Designing a minibinder for coenzyme PQQ synthesis protein D

The site on coenzyme PQQ synthesis protein D, from the PVC group, poses a mixed chemical problem. Backbone groups that need hydrogen bonds lie beside greasy side chains that favor burial and charged ones that need water or a partner.

Target sequence: MKLSLAHQQFQQRPGVVLRKVAGEVMLVPTVTREVDMDSLFLLNASGEWLWEQLRQQTTLAQVAEKMAGHFRIEPARATADATAFVEQLVERNLVVAQPAS

Starting binder: EEEEEEEEEEEEEEEVEDGGGTIVIVVDAEEEEEDEDENEEEILARFIRIIRRKRERFRRRSGPGVKIVIVRFRSPPLRKIILDLLEAEEEEA

The two are predicted to dock like this:
């Protein structure tokens, strides 16, 4: 059966670097063939914060918990926002997903 | 009102699908002529201004929840220029 995101850990994909220019935060694919090299990815402030939480392997539950505390929002809203964000990162291959073990 | 000028902007701003808070913007470098006087930092700054303007237009239509904006390049030369400039910014820090 398909593994849900709740059973996985996520980490920033090597070769995707973060750059800040003129107040814009960008993810720049540099050397990986698994990321769409024809695109740049711009993050707003909350997206940047979420990206930083993925420097080490982490679960959606862990990210959502930190998000709720950091932004002082309802846990259910933090879970929804974190899930949607990570789903986009997975679809674009910006993160590596591994089974939680 | 601004039909003639908007035709050119709409070519740069192809419609893209907004999948749950993500917007894809396409930048077409062939429609952008570089001034011979622009140095590399000015090129990057102009690119950023273009992206901010396109994002602002989408934000008014899509709402304020977007966390990721995907910028696709139609032209490999522009993509290469911008990516090279972004890597160089890291070295100065």
């Amino acid at each position: 059966m398909k593994l849900s995101l709740a059973h996985q850990q996520f980490q920033q994909r090597p070769g995707v670097v973060l750059r800040k220019v003129a107040g814009e935060v960008m993810l720049v694919p540099t050397v990986t063939r698994e990321v769409d090299m024809d695109s740049l990815f711009l993050l707003n402030a909350s997206g940047e914060w979420l990206w930083e939480q993925l420097r080490q392997q982490t679960t959606l539950a862990q990210v959502a918990e930190k998000m709720a505390g950091h932004f002082r929002i309802e846990p259910a809203r933090a879970t929804a926002d974190a899930t949607a964000f990570v789903e986009q990162l997975v679809e674009r291959n910006l993160v590596v997903a591994q089974p939680a073990s | 009102e601004e039909e003639e000028e908007e035709e050119e902007e709409e070519e740069e701003e192809e419609e893209v699908e907004d999948g749950g808070g993500t917007i894809v913007i396409v930048v077409d470098a062939e429609e952008e002529e570089e001034d011979e006087d622009e140095n590399e930092e000015e090129i990057l700054a102009r690119f950023i201004r273009i992206i901010r303007r396109k994002r602002e237009r989408f934000r008014r239509r899509s709402g304020p929840g977007v966390k990721i904006v995907i910028v696709r390049f139609r032209s490999p030369p522009l993509r290469k220029i911008i990516l090279d400039l972004l890597e160089a910014e890291e070295e100065e820090a």

All structures and binding outcomes here are computed, with no affinity measurements behind them. Each variant makes substitutions in the best binder so far, called the parent sequence, and is compared with it.

1. Problem: Might the variant with K to V at position 67 and I to L at position 68 be expected to bind more poorly? Solution: No; predicted binding is similar, and the parent sequence stays. In the binder's loop, valine gives up lysine's salt bridge to target D81 but keeps the backbone pairing with target N44, which may matter more. On strand 3, leucine only grazes target F41 and L43, where isoleucine sits snugly.

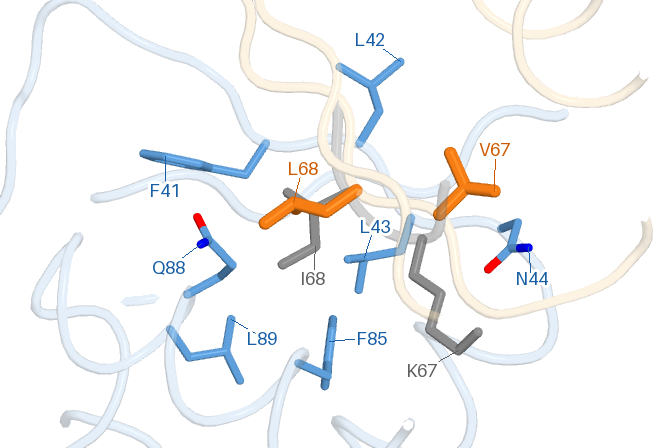
K to V at position 67 and I to L at position 68 near target F41, L43 and N44, with old side chains gray, new ones orange and target residues blue. Throughout, dashed lines are the polar contacts of just the one model drawn; the description keeps to bonds found in a majority of the models.

2. Problem: Is binding lost with K to D at position 67 and V to H at position 71? Solution: Yes, predicted binding declines, and neither is kept. Aspartate loses the salt bridge to target D81, whose charge it shares. The binder shifts, and position 71 on strand 3 pairs with the backbone of target L42 instead of L40. Either substitution could be responsible.

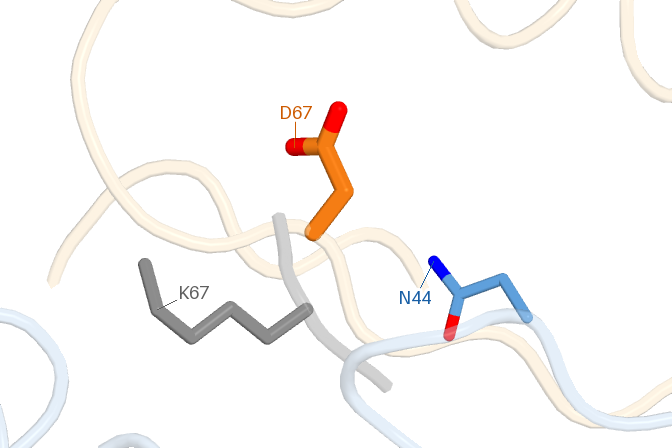
K to D at position 67 near target N44, with the old binder overlaid on the new pose.

3. Problem: Which direction does binding move with K to N at position 67 and R to S at position 72? Solution: Downward in the prediction, so the parent sequence stands. Serine on strand 3 meets target F41, but the short asparagine loses lysine's reach to target L50, D81 and F85. Binder V69 gains a backbone bond to target N44, suggesting that the strand has slipped.

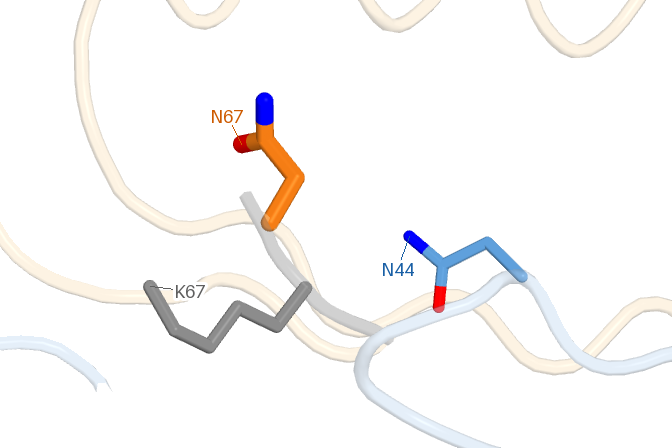
K to N at position 67 near target N44, with the old binder overlaid on the new pose.

4. Problem: Would A to Y at position 45 and L to F at position 83 hurt the binder's grip? Solution: No, they are predicted to improve it, and this becomes the parent sequence. On helix 3, leucine touches only target L40, whereas phenylalanine also reaches V28 and P29. Tyrosine on helix 2 merely brushes target A22. Fuller coverage of the nonpolar patch is a plausible cause, though neither substitution is tested alone.

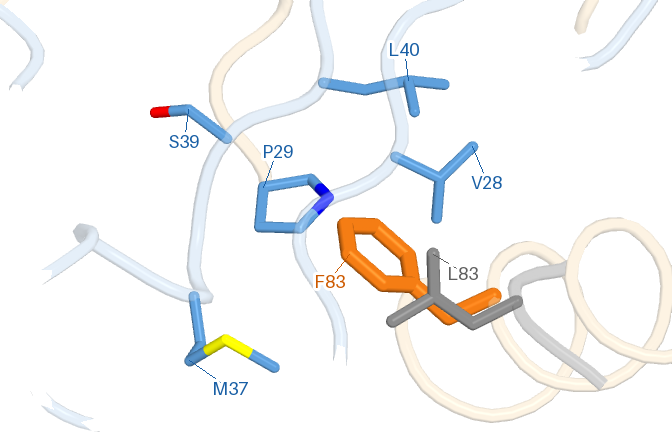
L to F at position 83 near target V28, P29 and L40.

5. Problem: What verdict would you give I to V at position 48 and V to E at position 71? Solution: Unfavorable; predicted binding falls sharply, and both are dropped. The binder moves, and position 48 on helix 2 trades target V21 and M26 for A22. Glutamate pairs with the backbone of target L42 instead of L40, perhaps because burying a charge against leucine is costly.

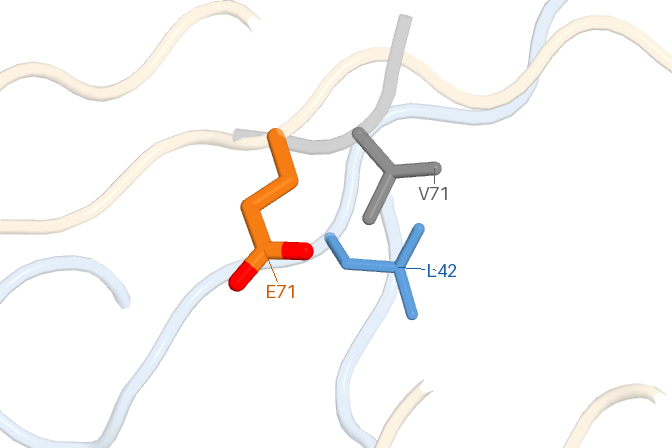
V to E at position 71 near target L42, with the old binder overlaid on the new pose.

6. Problem: Is T to F at position 22 with L to A at position 86 an upgrade over the parent sequence? Solution: No, it is a large predicted downgrade and is discarded. The variant cannot be placed reliably on the target. In the parent, L86 on helix 3 nestles among target V21, M26, V28 and L40, a surface that alanine is probably too small to cover.

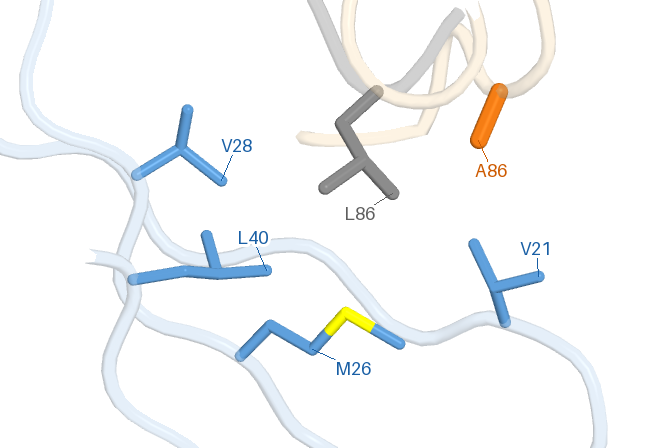
L to A at position 86 near target V21, M26, V28 and L40, with the variant overlaid on the earlier pose.

7. Problem: Might R to L at position 52 with F to Q at position 83 be expected to weaken binding? Solution: Yes, much poorer binding is expected, and neither is kept. The bound arrangement is uncertain. Leucine cannot reproduce arginine's salt bridge from helix 2 to target E24, and polar glutamine seems a poor replacement for a ring against target V28, P29 and L40.

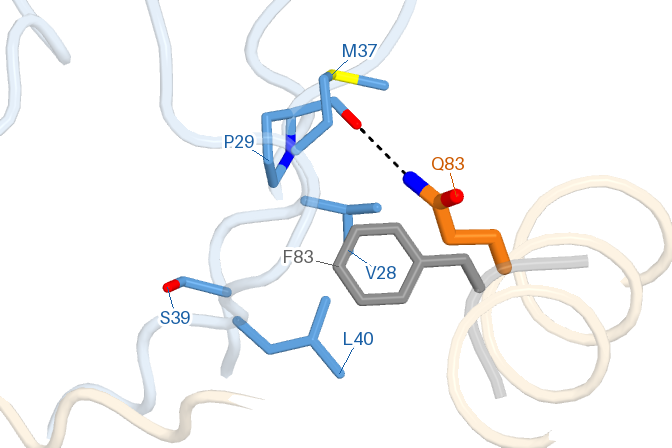
F to Q at position 83 with target V28, P29 and L40.

8. Problem: Is binding lost with T to E at position 22 and L to S at position 86? Solution: Yes, predicted binding declines steeply, leaving the parent sequence in place. In a shifted pose, glutamate on strand 2 forms a salt bridge with target R92 but approaches the negative target E91. Serine hydrogen-bonds to target R19 yet loses leucine's contact with M26, V28 and L40. The polar gains apparently cannot repay the losses.

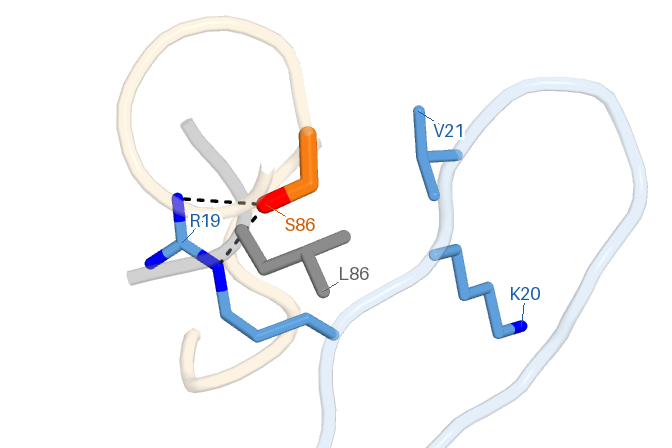
L to S at position 86 near target R19 and V21, with the old binder overlaid on the new pose.

9. Problem: Which direction does binding move with T to F at position 22 and K to V at position 67? Solution: Nowhere; predicted binding stays about flat, and the parent sequence remains. Phenylalanine exchanges a hydrogen bond to the backbone of target D81 for contact with target F85. Valine retains the backbone pairing with target N44, again suggesting that lysine is dispensable here.

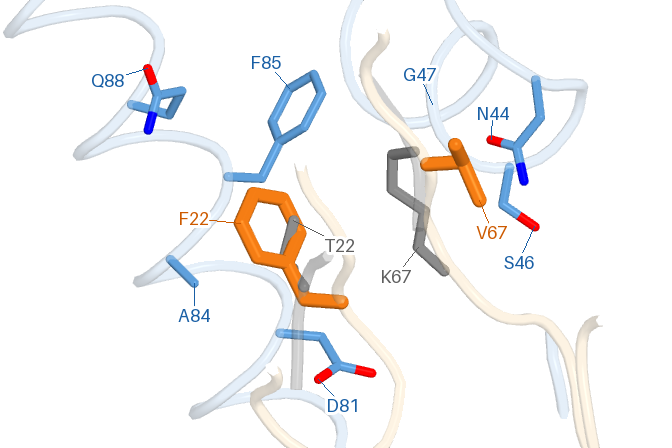
T to F at position 22 and K to V at position 67 near target N44, A84 and F85.

10. Problem: Would T to F at position 22 and F to Y at position 47 hurt the binder's grip? Solution: Yes, they are predicted to weaken it greatly, and both are dropped. Binder F47 on helix 2 rests against target L40, whereas tyrosine finds no lasting contact and the binder moves. Since phenylalanine at position 22 is tolerated in variant 9, suspicion falls on tyrosine's hydroxyl, which may be hard to bury.

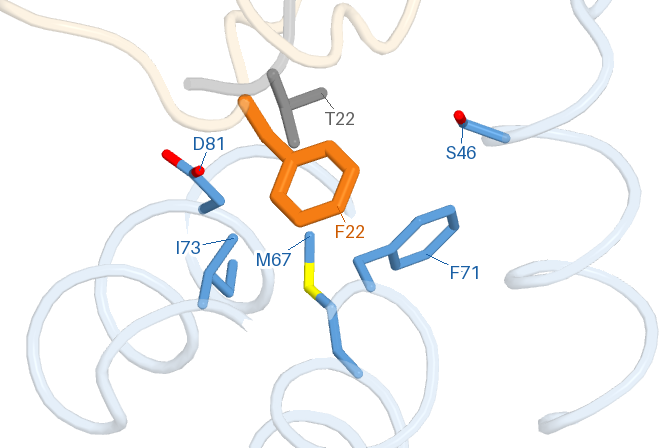
T to F at position 22 with target F71, I73 and D81, the old binder overlaid on the new pose.

11. Problem: What verdict would you give I to W at position 70 and F to L at position 83? Solution: Unfavorable; computed binding drops a long way, and neither is retained. Tryptophan on strand 3 keeps contact with target F41 and R92 and adds a hydrogen bond to S39. Leucine loses target V28 and P29. This supports a role for the ring at position 83, although tryptophan's bulk may also carry a cost.

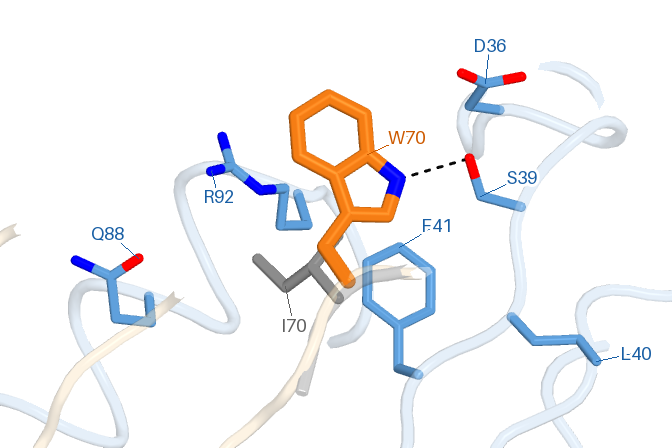
I to W at position 70 near target S39, F41 and R92.

12. Problem: Is combining G to R at positions 21 and 65, E to M at position 89 and E to N at position 91 an upgrade? Solution: Yes, it is a predicted upgrade, and all four loop substitutions enter the parent sequence. Neither arginine holds a steady target contact in this model. Methionine lies against target V21, as glutamate does in the parent, and asparagine skims target R19. Methionine may suit its nonpolar neighbor better, but the contacts do not clearly explain the gain.

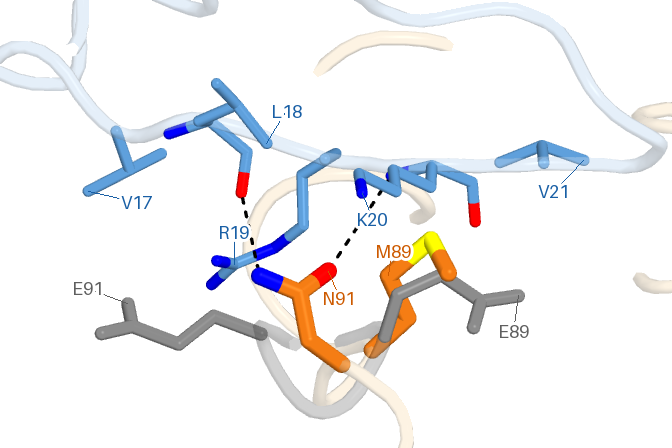
E to M at position 89 and E to N at position 91 near target L18, R19 and V21.

13. Problem: Might the variant with K to Q at position 67 and R to K at position 79 be expected to bind more poorly? Solution: No; it is predicted to bind better and becomes the parent sequence. Glutamine keeps the backbone pairing with target N44, while binder R65 takes over the salt bridge to target D81 and reaches target F71 and I73. On helix 3, lysine adds a salt bridge to target D38 and a hydrogen bond to the backbone of M37. Either rearrangement could supply the benefit.

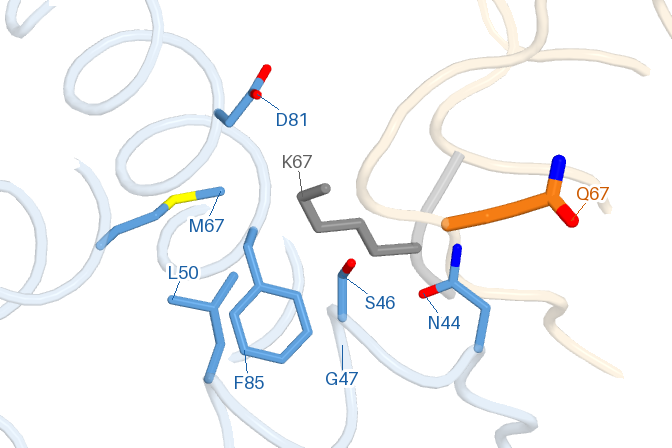
K to Q at position 67 near target N44, D81 and F85.

14. Problem: Is binding lost with V to A at position 66 and V to I at position 69? Solution: Yes, modelled binding declines, and neither is kept. Isoleucine preserves strand 3's backbone bond to target L42. Alanine loses target L50, and neighboring binder R65 lets go of target F71 and I73, so valine may help seat this loop.

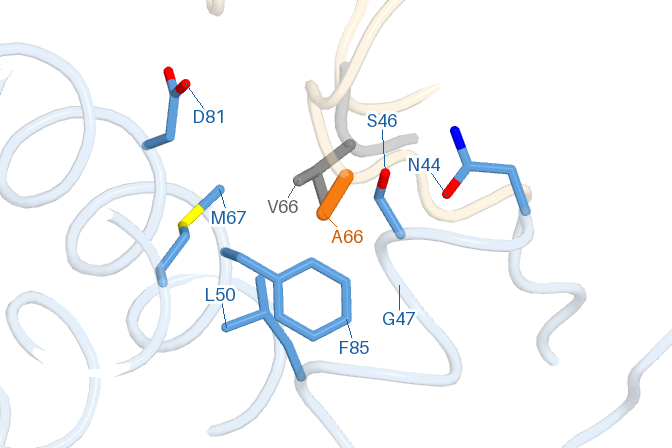
V to A at position 66 near target S46, L50 and F85.

15. Problem: Which direction does binding move with V to A at position 66 and L to A at position 86? Solution: Steeply downward in the prediction, so the parent sequence stays. Position 66 again loses target L50. Alanine at position 86 keeps its backbone bond to target R19 but no longer reaches M26 or L40. The larger fall than in variant 14 points to the missing leucine side chain.

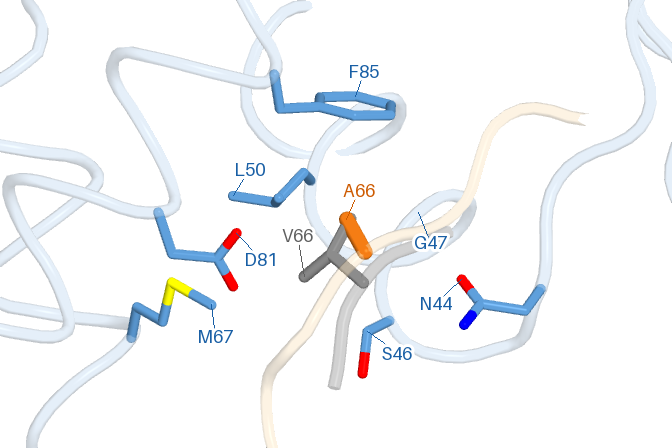
V to A at position 66 with target S46, L50 and F85.

16. Problem: Would R to I at position 52, I to L at position 70, F to Y at position 73 and L to Y at position 86 hurt the binder's grip? Solution: Yes, far weaker binding is predicted, and none is kept. No dependable complex emerges, so the cause is uncertain. Isoleucine cannot form arginine's salt bridge to target E24, and tyrosine may be too large or polar for the space binder L86 fills.

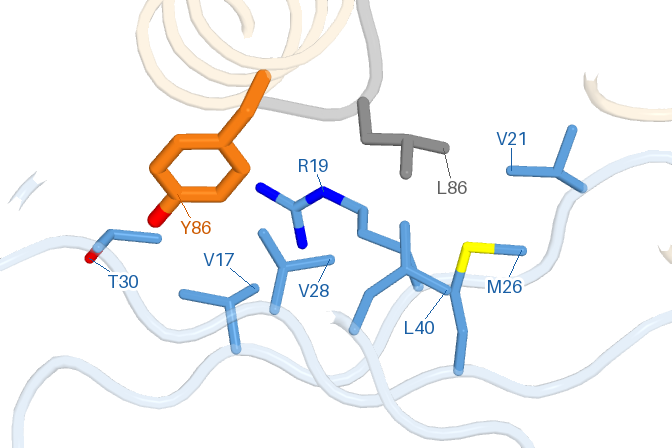
L to Y at position 86 with target V21, M26, V28 and L40.

The best design is variant 13, which carries forward the substitutions of variants 4 and 12 and is predicted to bind far better than the start, with a confidently modelled interface.

Final binder: EEEEEEEEEEEEEEEVEDGGRTIVIVVDAEEEEEDEDENEEEILYRFIRIIRRKRERFRRRSGPRVQIVIVRFRSPPLKKIIFDLLEAMENEA

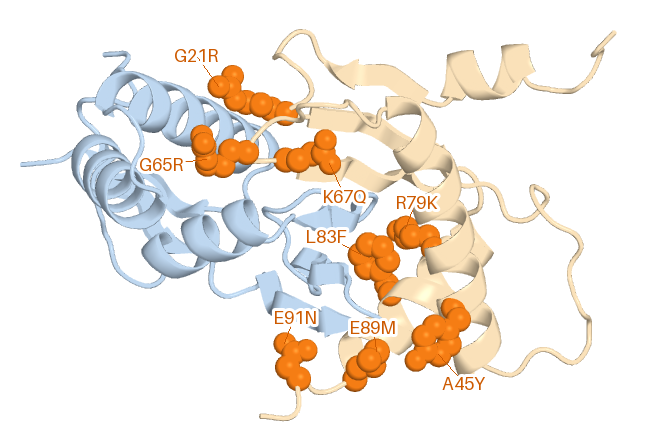
The final complex, with the target pale blue, the binder pale orange and side chains that differ from the start as orange spheres.

The predictions favor a binder whose positions 67, 69 and 71 pair backbone to backbone with target N44, L42 and L40. Valine suits position 71; variants with histidine or glutamate there shift the pairing. Position 67 accepts lysine, valine or glutamine, while variants carrying aspartate or asparagine fare worse.

They also favor hydrophobic cover over target M26, V28, P29 and L40, supplied by binder F47, I48, F83 and L86, with binder V66 against target L50 and F85. Around these, positive side chains at binder positions 52, 65 and 79 meet target E24, D81 and D38. Because substitutions come in groups, individual roles remain inferences, but the predictions argue against shrinking positions 66, 83 or 86, adding polar groups at 47, 83 or 86, and removing the charge at 52.